# Reshaping an antibody Fv against a CopG family transcriptional regulator

The starting design was an antibody Fv lying across a helical surface of a bacterial CopG family transcriptional regulator, with both variable domains making contact. All structures and binding outcomes described here were computed, and none was measured.

Target: MGERKFKQSDYMSLQLMEIESFRMALSHQSEENVSFQDAVVLWIAQGYADEFRTQYMKNKGEAEPATA

Starting design: VH: QVQLVESGGGVVQPGRSLRLSCAASGFTISNDDMHWVRQAPGKGLEWVAVMDTRVGIKDYVDSVKGRFTISRDNSKNTLYLQMNRLRAEDTAVYYCARTEQSRGSNGTYSSYGAMDVWGQGTTVTVSS VL: DIQMTQSPSSLSASVGDRVTITCRASQGISFRLGWYQQKPGKAPKRLIYAADTLDSGVPSRFSGSGSGTEFTLTISSVQPEDFVTYYCLQDTPFRYTFGGGTKVEIK

The predicted pose of the binder on its target:
Amino acid sequence: MGERKFKQSDYMSLQLMEIESFRMALSHQSEENVSFQDAVVLWIAQGYADEFRTQYMKNKGEAEPATA
Amino acid sequence: QVQLVESGGGVVQPGRSLRLSCAASGFTISNDDMHWVRQAPGKGLEWVAVMDTRVGIKDYVDSVKGRFTISRDNSKNTLYLQMNRLRAEDTAVYYCARTEQSRGSNGTYSSYGAMDVWGQGTTVTVSS
Amino acid sequence: DIQMTQSPSSLSASVGDRVTITCRASQGISFRLGWYQQKPGKAPKRLIYAADTLDSGVPSRFSGSGSGTEFTLTISSVQPEDFVTYYCLQDTPFRYTFGGGTKVEIK
């Protein structure tokens, strides 16, 4: 299979990795299990989602879009 | 223009305490994330502590939890690391580092890229 | 915590060689990976952040690539001043992990 240059599934997959790492760190710091949904709410509220989009477009969005 | 200068290192016996200082200039310390990073003689870099400004938390590498406390004094634009119950394995050069979180002139946060500015380090030696 | 495995721990090269250093994360970190250079007796200096974004003033012979768990720093044509030590850093908030370092030595 050839390499894909860009897919919307890569965007979601990478952001979910970052949110999960964020959730794990929050849970470690607080010594309580932070749910994934609560992590998502905080991720969005603190502006991390917007910053992810900007950085993703810088890193990945400069490549030619690929047809899925 | 942005500068970090550590001080307060020295030679101490195990079980004693030290407080390290990191004086910041060229930026307001309360706007950015601040870190302590250490490097034992001949060894690699180890992250020690963070003071996060966006979410407002502190965290530490597990080996120093309960012994070290990161703090700041905004009126002095200075970061601190209080190190209690020092052990031989705490011997290292201690660096402070900044992660820029303040909005630039455009008012946008940047969450990517940690530790863009480092101090010169201060040496802590813990020996019997 | 996320572990970072950096390889090789050391390598030898001649001026002009292409040098490649690898970091592997124990779990996916997206592109939250920085590369740092440290000269003897000096503080580290950041070269690259977000896996492939070059810091201002860093020579274009340095490049980064990767996402997810596998990351590479490449020096396309190593220069005399590049024979120093390099570290990767995973920088997801709020727990940070350096790789073990790679010493680049002159052959």

Numbering runs sequentially along each chain rather than following an antibody scheme. Binder residues are marked VH or VL, and unmarked residues belong to the target.

In the starting model, VH Tyr112 of CDR-H3 lay against Glu18, Glu51, Phe52 and Gln55 and hydrogen-bonded to Glu18. From CDR-L1, VL Ser30 and VL Arg32 also engaged Glu18, while VL Phe31 rested on Leu14, Phe52, Gln55 and Tyr56. In CDR-L3, VL Phe94 covered Phe22, Ala25 and Leu26, and VL Arg95 reached His28. CDR-H2 contributed a salt bridge from VH Arg54 to Glu51.

A script chose the substitutions, and each variant was built on and compared with the incumbent, the best design up to that point.

## VH Tyr112→Phe / VL Pro93→Tyr

This pair was predicted to be detrimental to binding, and the starting design was kept. VL Tyr93 reached well beyond the proline's contact with Tyr48, touching Ser21, Phe22 and Trp43 and hydrogen-bonding to Glu18. But the pose shifted, VH Phe112 kept none of the tyrosine's contacts, and CDR-L1 lost its hold on Ser21 and Met24. The new contacts apparently did not repay those losses.

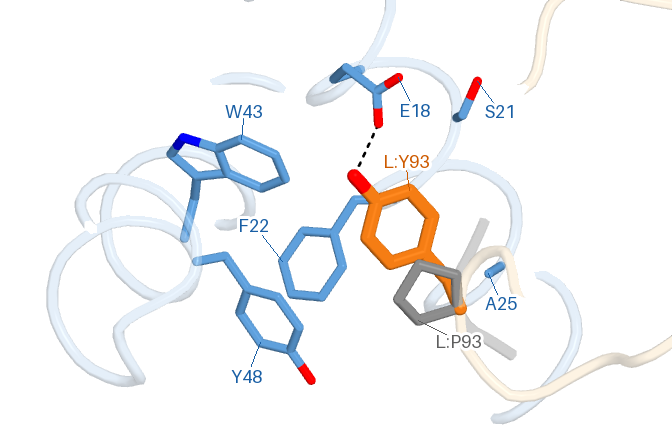
VL Pro93→Tyr near Glu18, Phe22, Trp43 and Tyr48, with the old side chain gray, the new one orange and target residues blue. Only one of the repeated predictions is pictured each time, with dashes for its possible hydrogen bonds; the text goes by what most predictions agree on, which may be fewer bonds.

## VH Ser111→Ala / VL Phe94→Asp

After these substitutions, the binder was expected to bind far more loosely, and it could no longer be placed reliably on the target. VH Ser111 had rested on Glu51, and alanine removed its hydroxyl. The likelier culprit was VL Asp94, which offered a charge to the nonpolar patch of Phe22, Ala25 and Leu26.

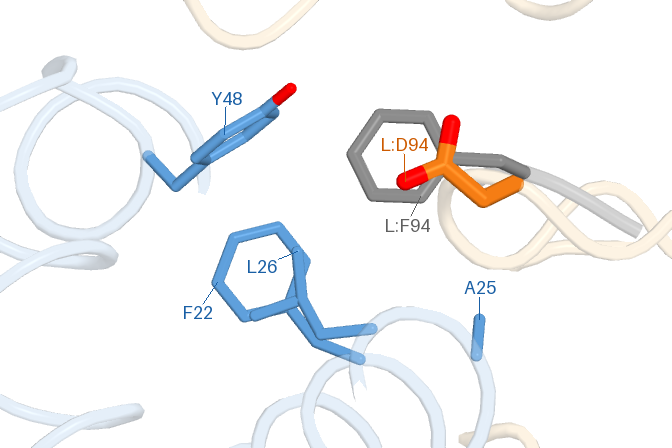
VL Phe94→Asp, laid onto the earlier pose, beside Phe22, Ala25 and Leu26.

## VH Ser111→Thr / VL Asp91→Asn

Under this pair, predicted affinity went up, and the variant became the incumbent. Where the serine had simply leaned on Glu51, VH Thr111 hydrogen-bonded to it through both backbone and side chain and also packed against Tyr48. Threonine keeps a hydroxyl and adds a methyl group, which suits a site with a carboxylate beside an aromatic ring.

VL residue 91 made no lasting target contact in either form, though removing its charge may have helped indirectly, so the credit could not be divided. Elsewhere, VL Phe31 gained Asn59 and Lys60, while VH Asp62 lost its hydrogen bond to His28.

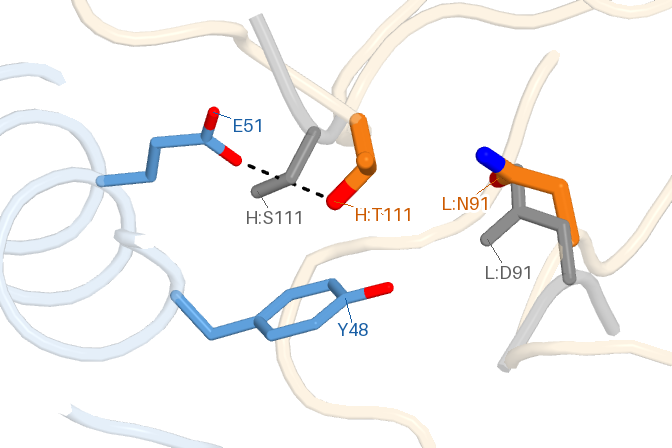
VH Ser111→Thr / VL Asp91→Asn, shown with Tyr48 and Glu51.

## VH Thr108→Ser / VH Ser110→Arg

Introducing these CDR-H3 substitutions sharply lowered predicted affinity and left no trustworthy model of the complex. VH Thr108 had not been a steady contact, whereas VH Ser110 had sat against Glu51. An arginine next to a glutamate looks attractive, but the long side chain may not have fitted where the serine did.

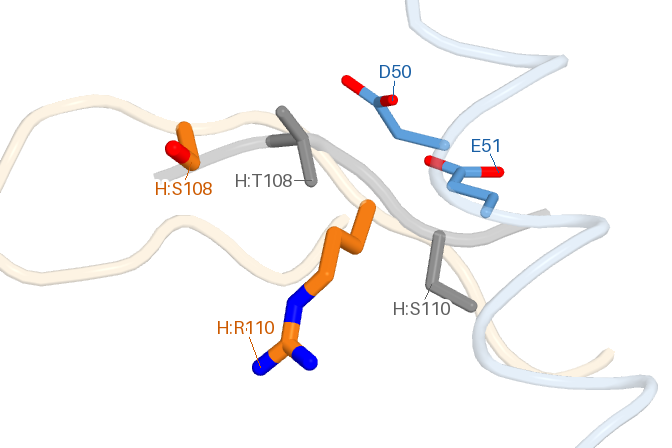
VH Thr108→Ser / VH Ser110→Arg, superposed on the earlier pose, near Asp50 and Glu51.

## VH Tyr109→Pro / VH Ala114→Gly

Incorporating this pair boosted predicted affinity, and both substitutions were carried forward in a new incumbent. VH Tyr109 had only grazed Glu51, whereas the proline settled against Thr54. VH residue 114 had no steady contact before or after. Proline restricts the backbone and glycine frees it, so together they may have favored a better-fitting CDR-H3 conformation. VL Pro93 and VL Arg95 also picked up packing against Tyr48 and His28, respectively, while VH Asp59 lost a hydrogen bond to Gln29.

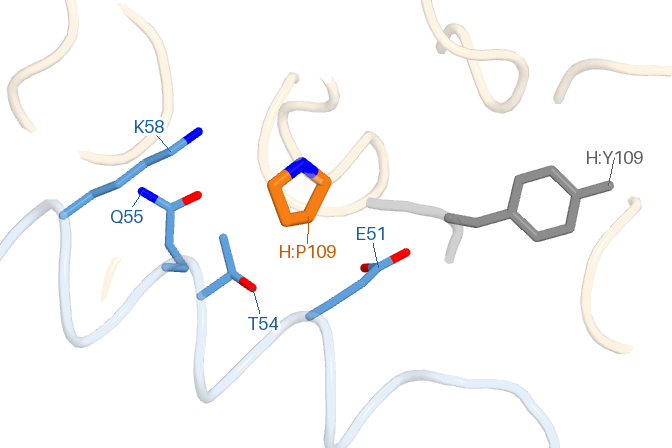
VH Tyr109→Pro near Glu51, Thr54 and Gln55, with the old binder laid onto the new pose.

## VH Tyr112→Arg / VL Phe94→Glu

With the binder modified this way, predicted affinity fell steeply and no dependable pose emerged. Two aromatic contacts were exchanged for charges at once. VH Arg112 might have paired with Glu18 or Glu51, but it lacked the ring that had lain on Phe52. VL Glu94, like the earlier aspartate, was probably a poor match for the hydrophobic surface around Phe22 and Leu26.

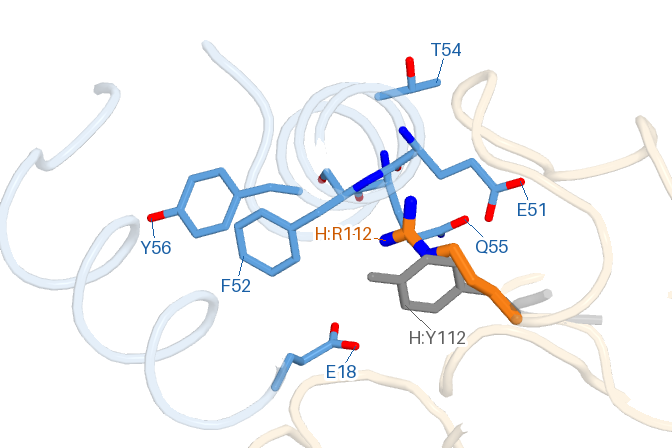
VH Tyr112→Arg, placed on the earlier pose, among Glu18, Glu51, Phe52 and Gln55.

## VH Tyr112→Phe / VL Gln27→Arg

These substitutions were predicted to be strongly detrimental to binding. This time VH Phe112 kept the tyrosine's packing against Glu18, Glu51, Phe52 and Gln55, losing only the hydrogen bond to Glu18. VL Arg27 gave up the glutamine's hydrogen bond to Ser21 and lay on Met24 instead. A few contacts were gained elsewhere, so the size of the loss suggested that one or both of those hydrogen bonds mattered considerably.

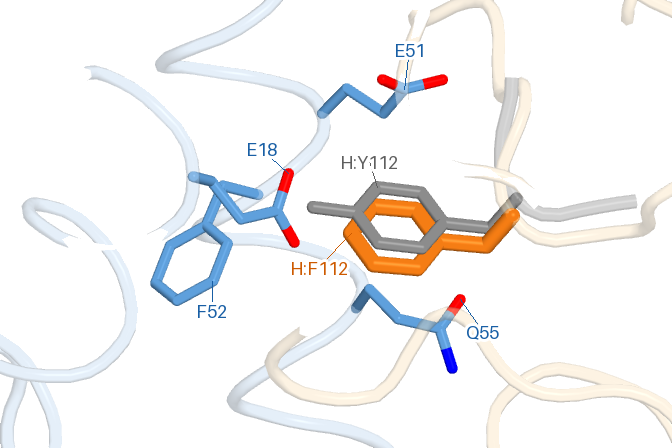
VH Tyr112→Phe, shown with Glu18, Glu51, Phe52 and Gln55.

## VL Phe31→Arg / VL Arg32→Leu

After this CDR-L1 change, the binder likely bound much more loosely, and its position became uncertain. VL Phe31 had spanned Leu14, Gln55, Tyr56, Asn59 and Lys60, and an arginine there would bring positive charge near that lysine. Meanwhile, VL Leu32 could not reproduce the salt bridge to Glu18. Either change could have accounted for the result.

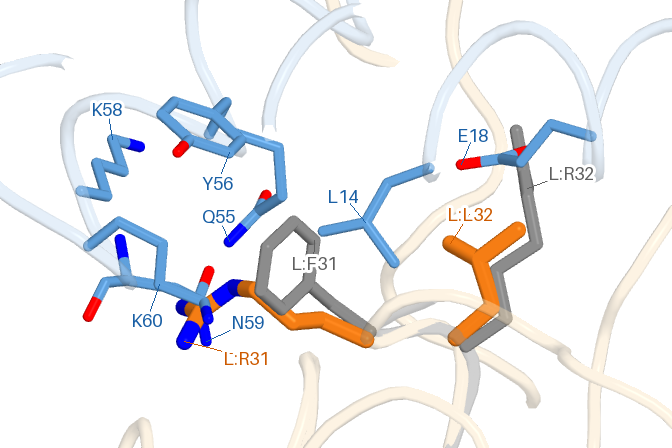
VL Phe31→Arg / VL Arg32→Leu, laid onto the earlier pose, near Leu14, Glu18, Tyr56 and Lys60.

## VL Ser30→Asn / VL Arg95→Pro

Under these substitutions, computed affinity went down a long way, with no convincing bound arrangement. VL Ser30 had fitted against Leu14 and hydrogen-bonded to Glu18, a geometry the larger asparagine may not have matched. At VL position 95, proline removed the long side chain that had lain on His28 and may also have distorted CDR-L3.

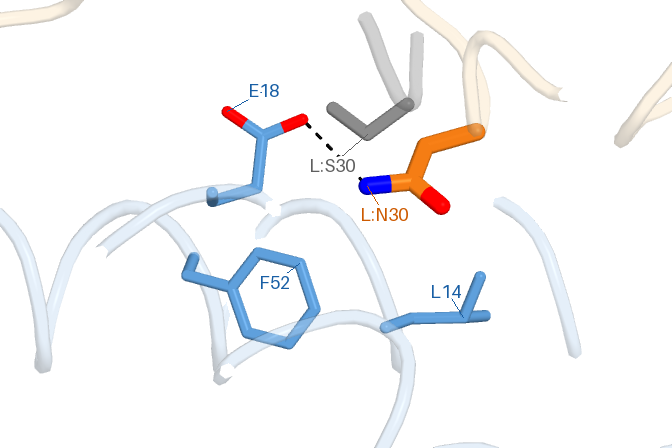
VL Ser30→Asn beside Leu14, Glu18 and Phe52.

## VH Val55→Ile / VL Phe31→Leu

Introducing this conservative-looking pair greatly lowered predicted affinity, and the complex could not be modelled with confidence. VH Val55 had touched Phe22, where an extra carbon could have caused crowding. VL Leu31 remained hydrophobic but lacked the broad, flat ring that had reached from Leu14 to Tyr56 and Lys60. Shape may have counted as much as hydrophobicity.

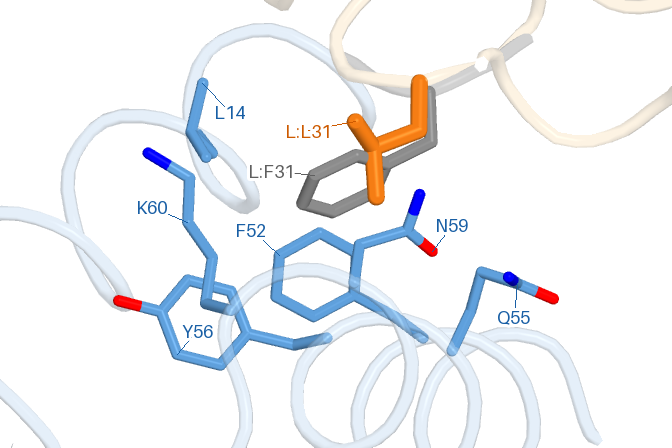
VL Phe31→Leu, superposed on the earlier pose, near Leu14, Gln55, Tyr56 and Lys60.

## VH Asp52→Glu / VH Asp59→Arg

Incorporating these CDR-H2 substitutions markedly reduced expected affinity, and no reliable pose was found. VH Asp52 had only brushed Tyr48, and VH Asp59 had been just as marginal at His28 and Gln29. Such faint contacts did not explain the loss, although both replacements were longer and one reversed a charge.

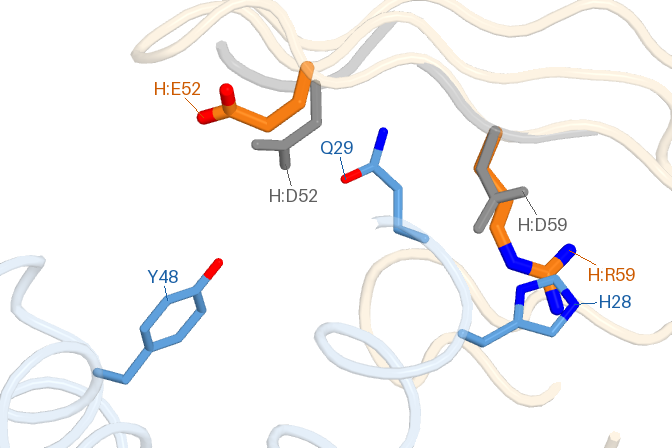
VH Asp52→Glu / VH Asp59→Arg, placed on the earlier pose, near His28, Gln29 and Tyr48.

## VH Ser110→Leu / VL Arg32→Leu

With these two leucines in place, predicted affinity fell heavily and the binding mode was unresolved. VL Leu32 again forfeited the salt bridge to Glu18. VH Ser110 had been in only light contact with Glu51, but leucine put nonpolar bulk beside that acid. Each position had now been changed in two unfavorable variants, though never alone.

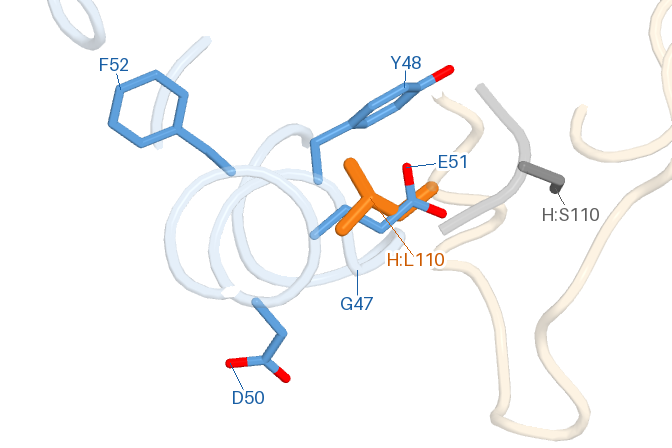
VH Ser110→Leu, laid onto the earlier pose, beside Tyr48, Asp50 and Glu51.

## VH Asp52→Ser / VL Arg95→Met

This pair was predicted to be detrimental to binding, although the complex still held a defined pose. VL Met95 lay on His28 as the arginine had, and VH Ser52 lost the faint contact with Tyr48. CDR-H2 gained contacts with His28, Gln29 and Gln46. However, VH Val55 left Phe22, VH Thr111 left Tyr48 and VL Phe94 left Leu26, and this loss of nonpolar packing plausibly outweighed the gains.

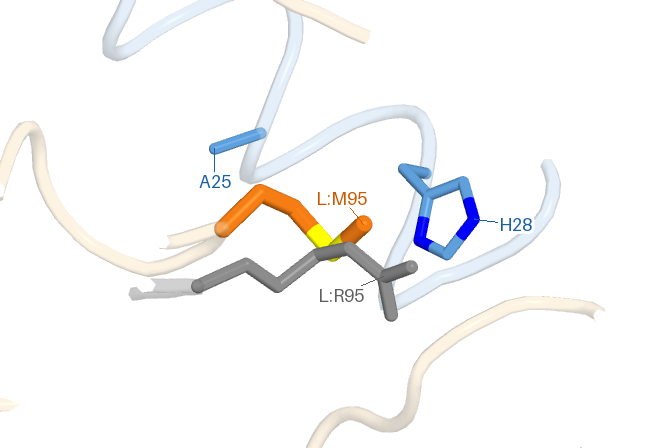
VL Arg95→Met next to Ala25 and His28.

## VH Pro109→Leu / VL Phe31→Pro

After these substitutions, the binder was expected to bind far more weakly, and it had no well-defined position. VH Leu109 gave up the proline that had rested on Thr54, along with its backbone constraint. VL Pro31 imposed such a constraint on CDR-L1 and was probably too small to cover the surface between Leu14 and Lys60.

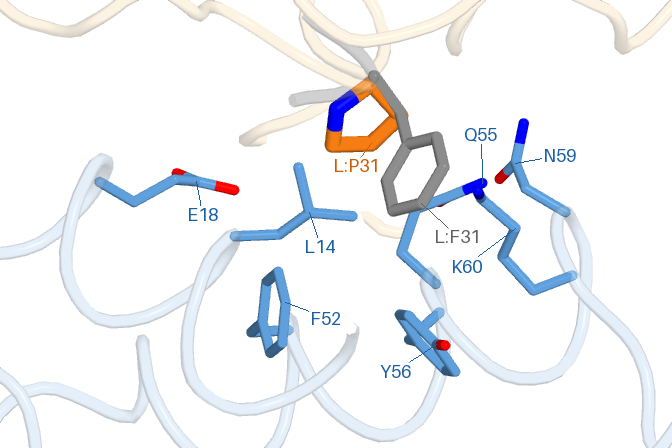
VL Phe31→Pro, superposed on the earlier pose, near Leu14, Gln55, Tyr56 and Lys60.

## VL Ser30→Gly / VL Phe31→Tyr

Under this pair, predicted affinity dropped sharply, leaving the pose in doubt. Glycine removed the side chain that had touched Leu14 and hydrogen-bonded to Glu18. VL Tyr31 kept the aromatic ring, but its added hydroxyl may have lacked room or a partner. Because the two came together, the result did not show that tyrosine alone was unacceptable.

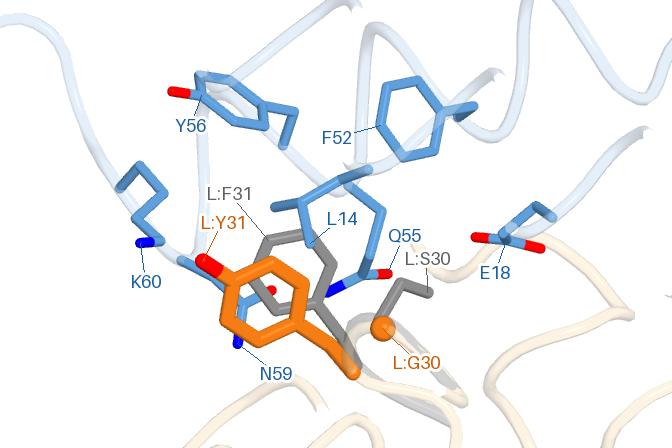
VL Ser30→Gly / VL Phe31→Tyr, placed on the earlier pose, near Leu14, Glu18, Tyr56 and Asn59.

## VH Ser110→Tyr / VH Tyr112→His

Introducing these substitutions lowered predicted affinity substantially, and no credible complex was obtained. Histidine can both stack and hydrogen-bond, but VH His112 was probably too short to reach Glu18 while lying on Phe52. VH Tyr110, like arginine and leucine before it, put a large side chain where a serine had sat at the edge of Glu51.

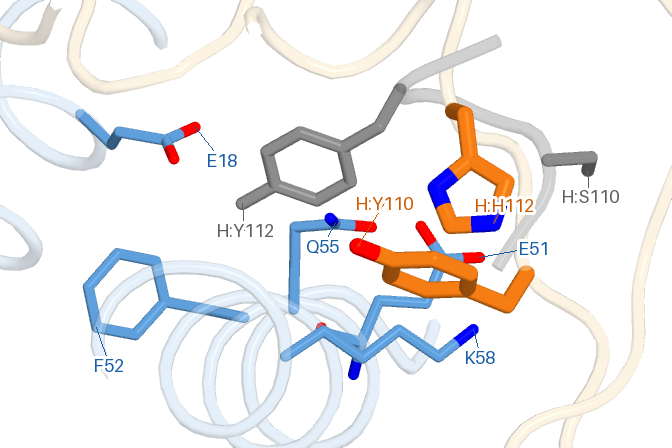
VH Ser110→Tyr / VH Tyr112→His, laid onto the earlier pose, near Glu18, Glu51, Phe52 and Gln55.

## The final design

The best design overall carried VH Tyr109→Pro / VH Ser111→Thr / VH Ala114→Gly / VL Asp91→Asn. It was predicted to bind far better than the starting design, and its interface was modelled with confidence.

Final design: VH: QVQLVESGGGVVQPGRSLRLSCAASGFTISNDDMHWVRQAPGKGLEWVAVMDTRVGIKDYVDSVKGRFTISRDNSKNTLYLQMNRLRAEDTAVYYCARTEQSRGSNGTPSTYGGMDVWGQGTTVTVSS VL: DIQMTQSPSSLSASVGDRVTITCRASQGISFRLGWYQQKPGKAPKRLIYAADTLDSGVPSRFSGSGSGTEFTLTISSVQPEDFVTYYCLQNTPFRYTFGGGTKVEIK

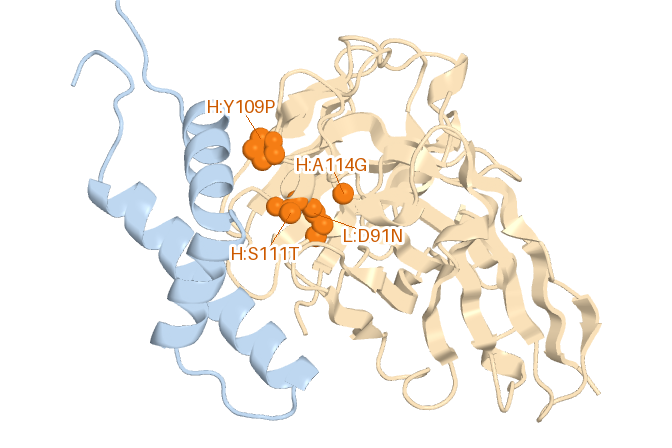
The whole final complex, with the target pale blue, the binder pale orange and the side chains that differ from the start as orange spheres.

## What the predictions favored at this surface

Substitutions always came in pairs, so these preferences are inferences. The predictions favored surrounding Glu18 with polar partners: a tyrosine hydroxyl at VH 112, a small serine at VL 30 and an arginine at VL 32. Glu51 was served by the salt bridge from VH Arg54, which was never varied, and by a threonine at VH 111 that also packed on Tyr48.

Aromatic rings carried much of the remaining interface, with VH Tyr112 on Phe52 and Gln55, VL Phe31 on Leu14 and Tyr56, and VL Phe94 on Phe22, Ala25 and Leu26. Around them, the best model had VL Gln27 hydrogen-bonded to Ser21, VL Arg95 on His28 and VH Pro109 on Thr54.

The predictions disfavored acids at VL 94, bulk at VH 110, loss of the positive charge at VL 32, and every replacement tried for VH Tyr112 or VL Phe31, even close relatives. The predicted gains came from leaving those contacts intact and adjusting the residues around them, chiefly in CDR-H3.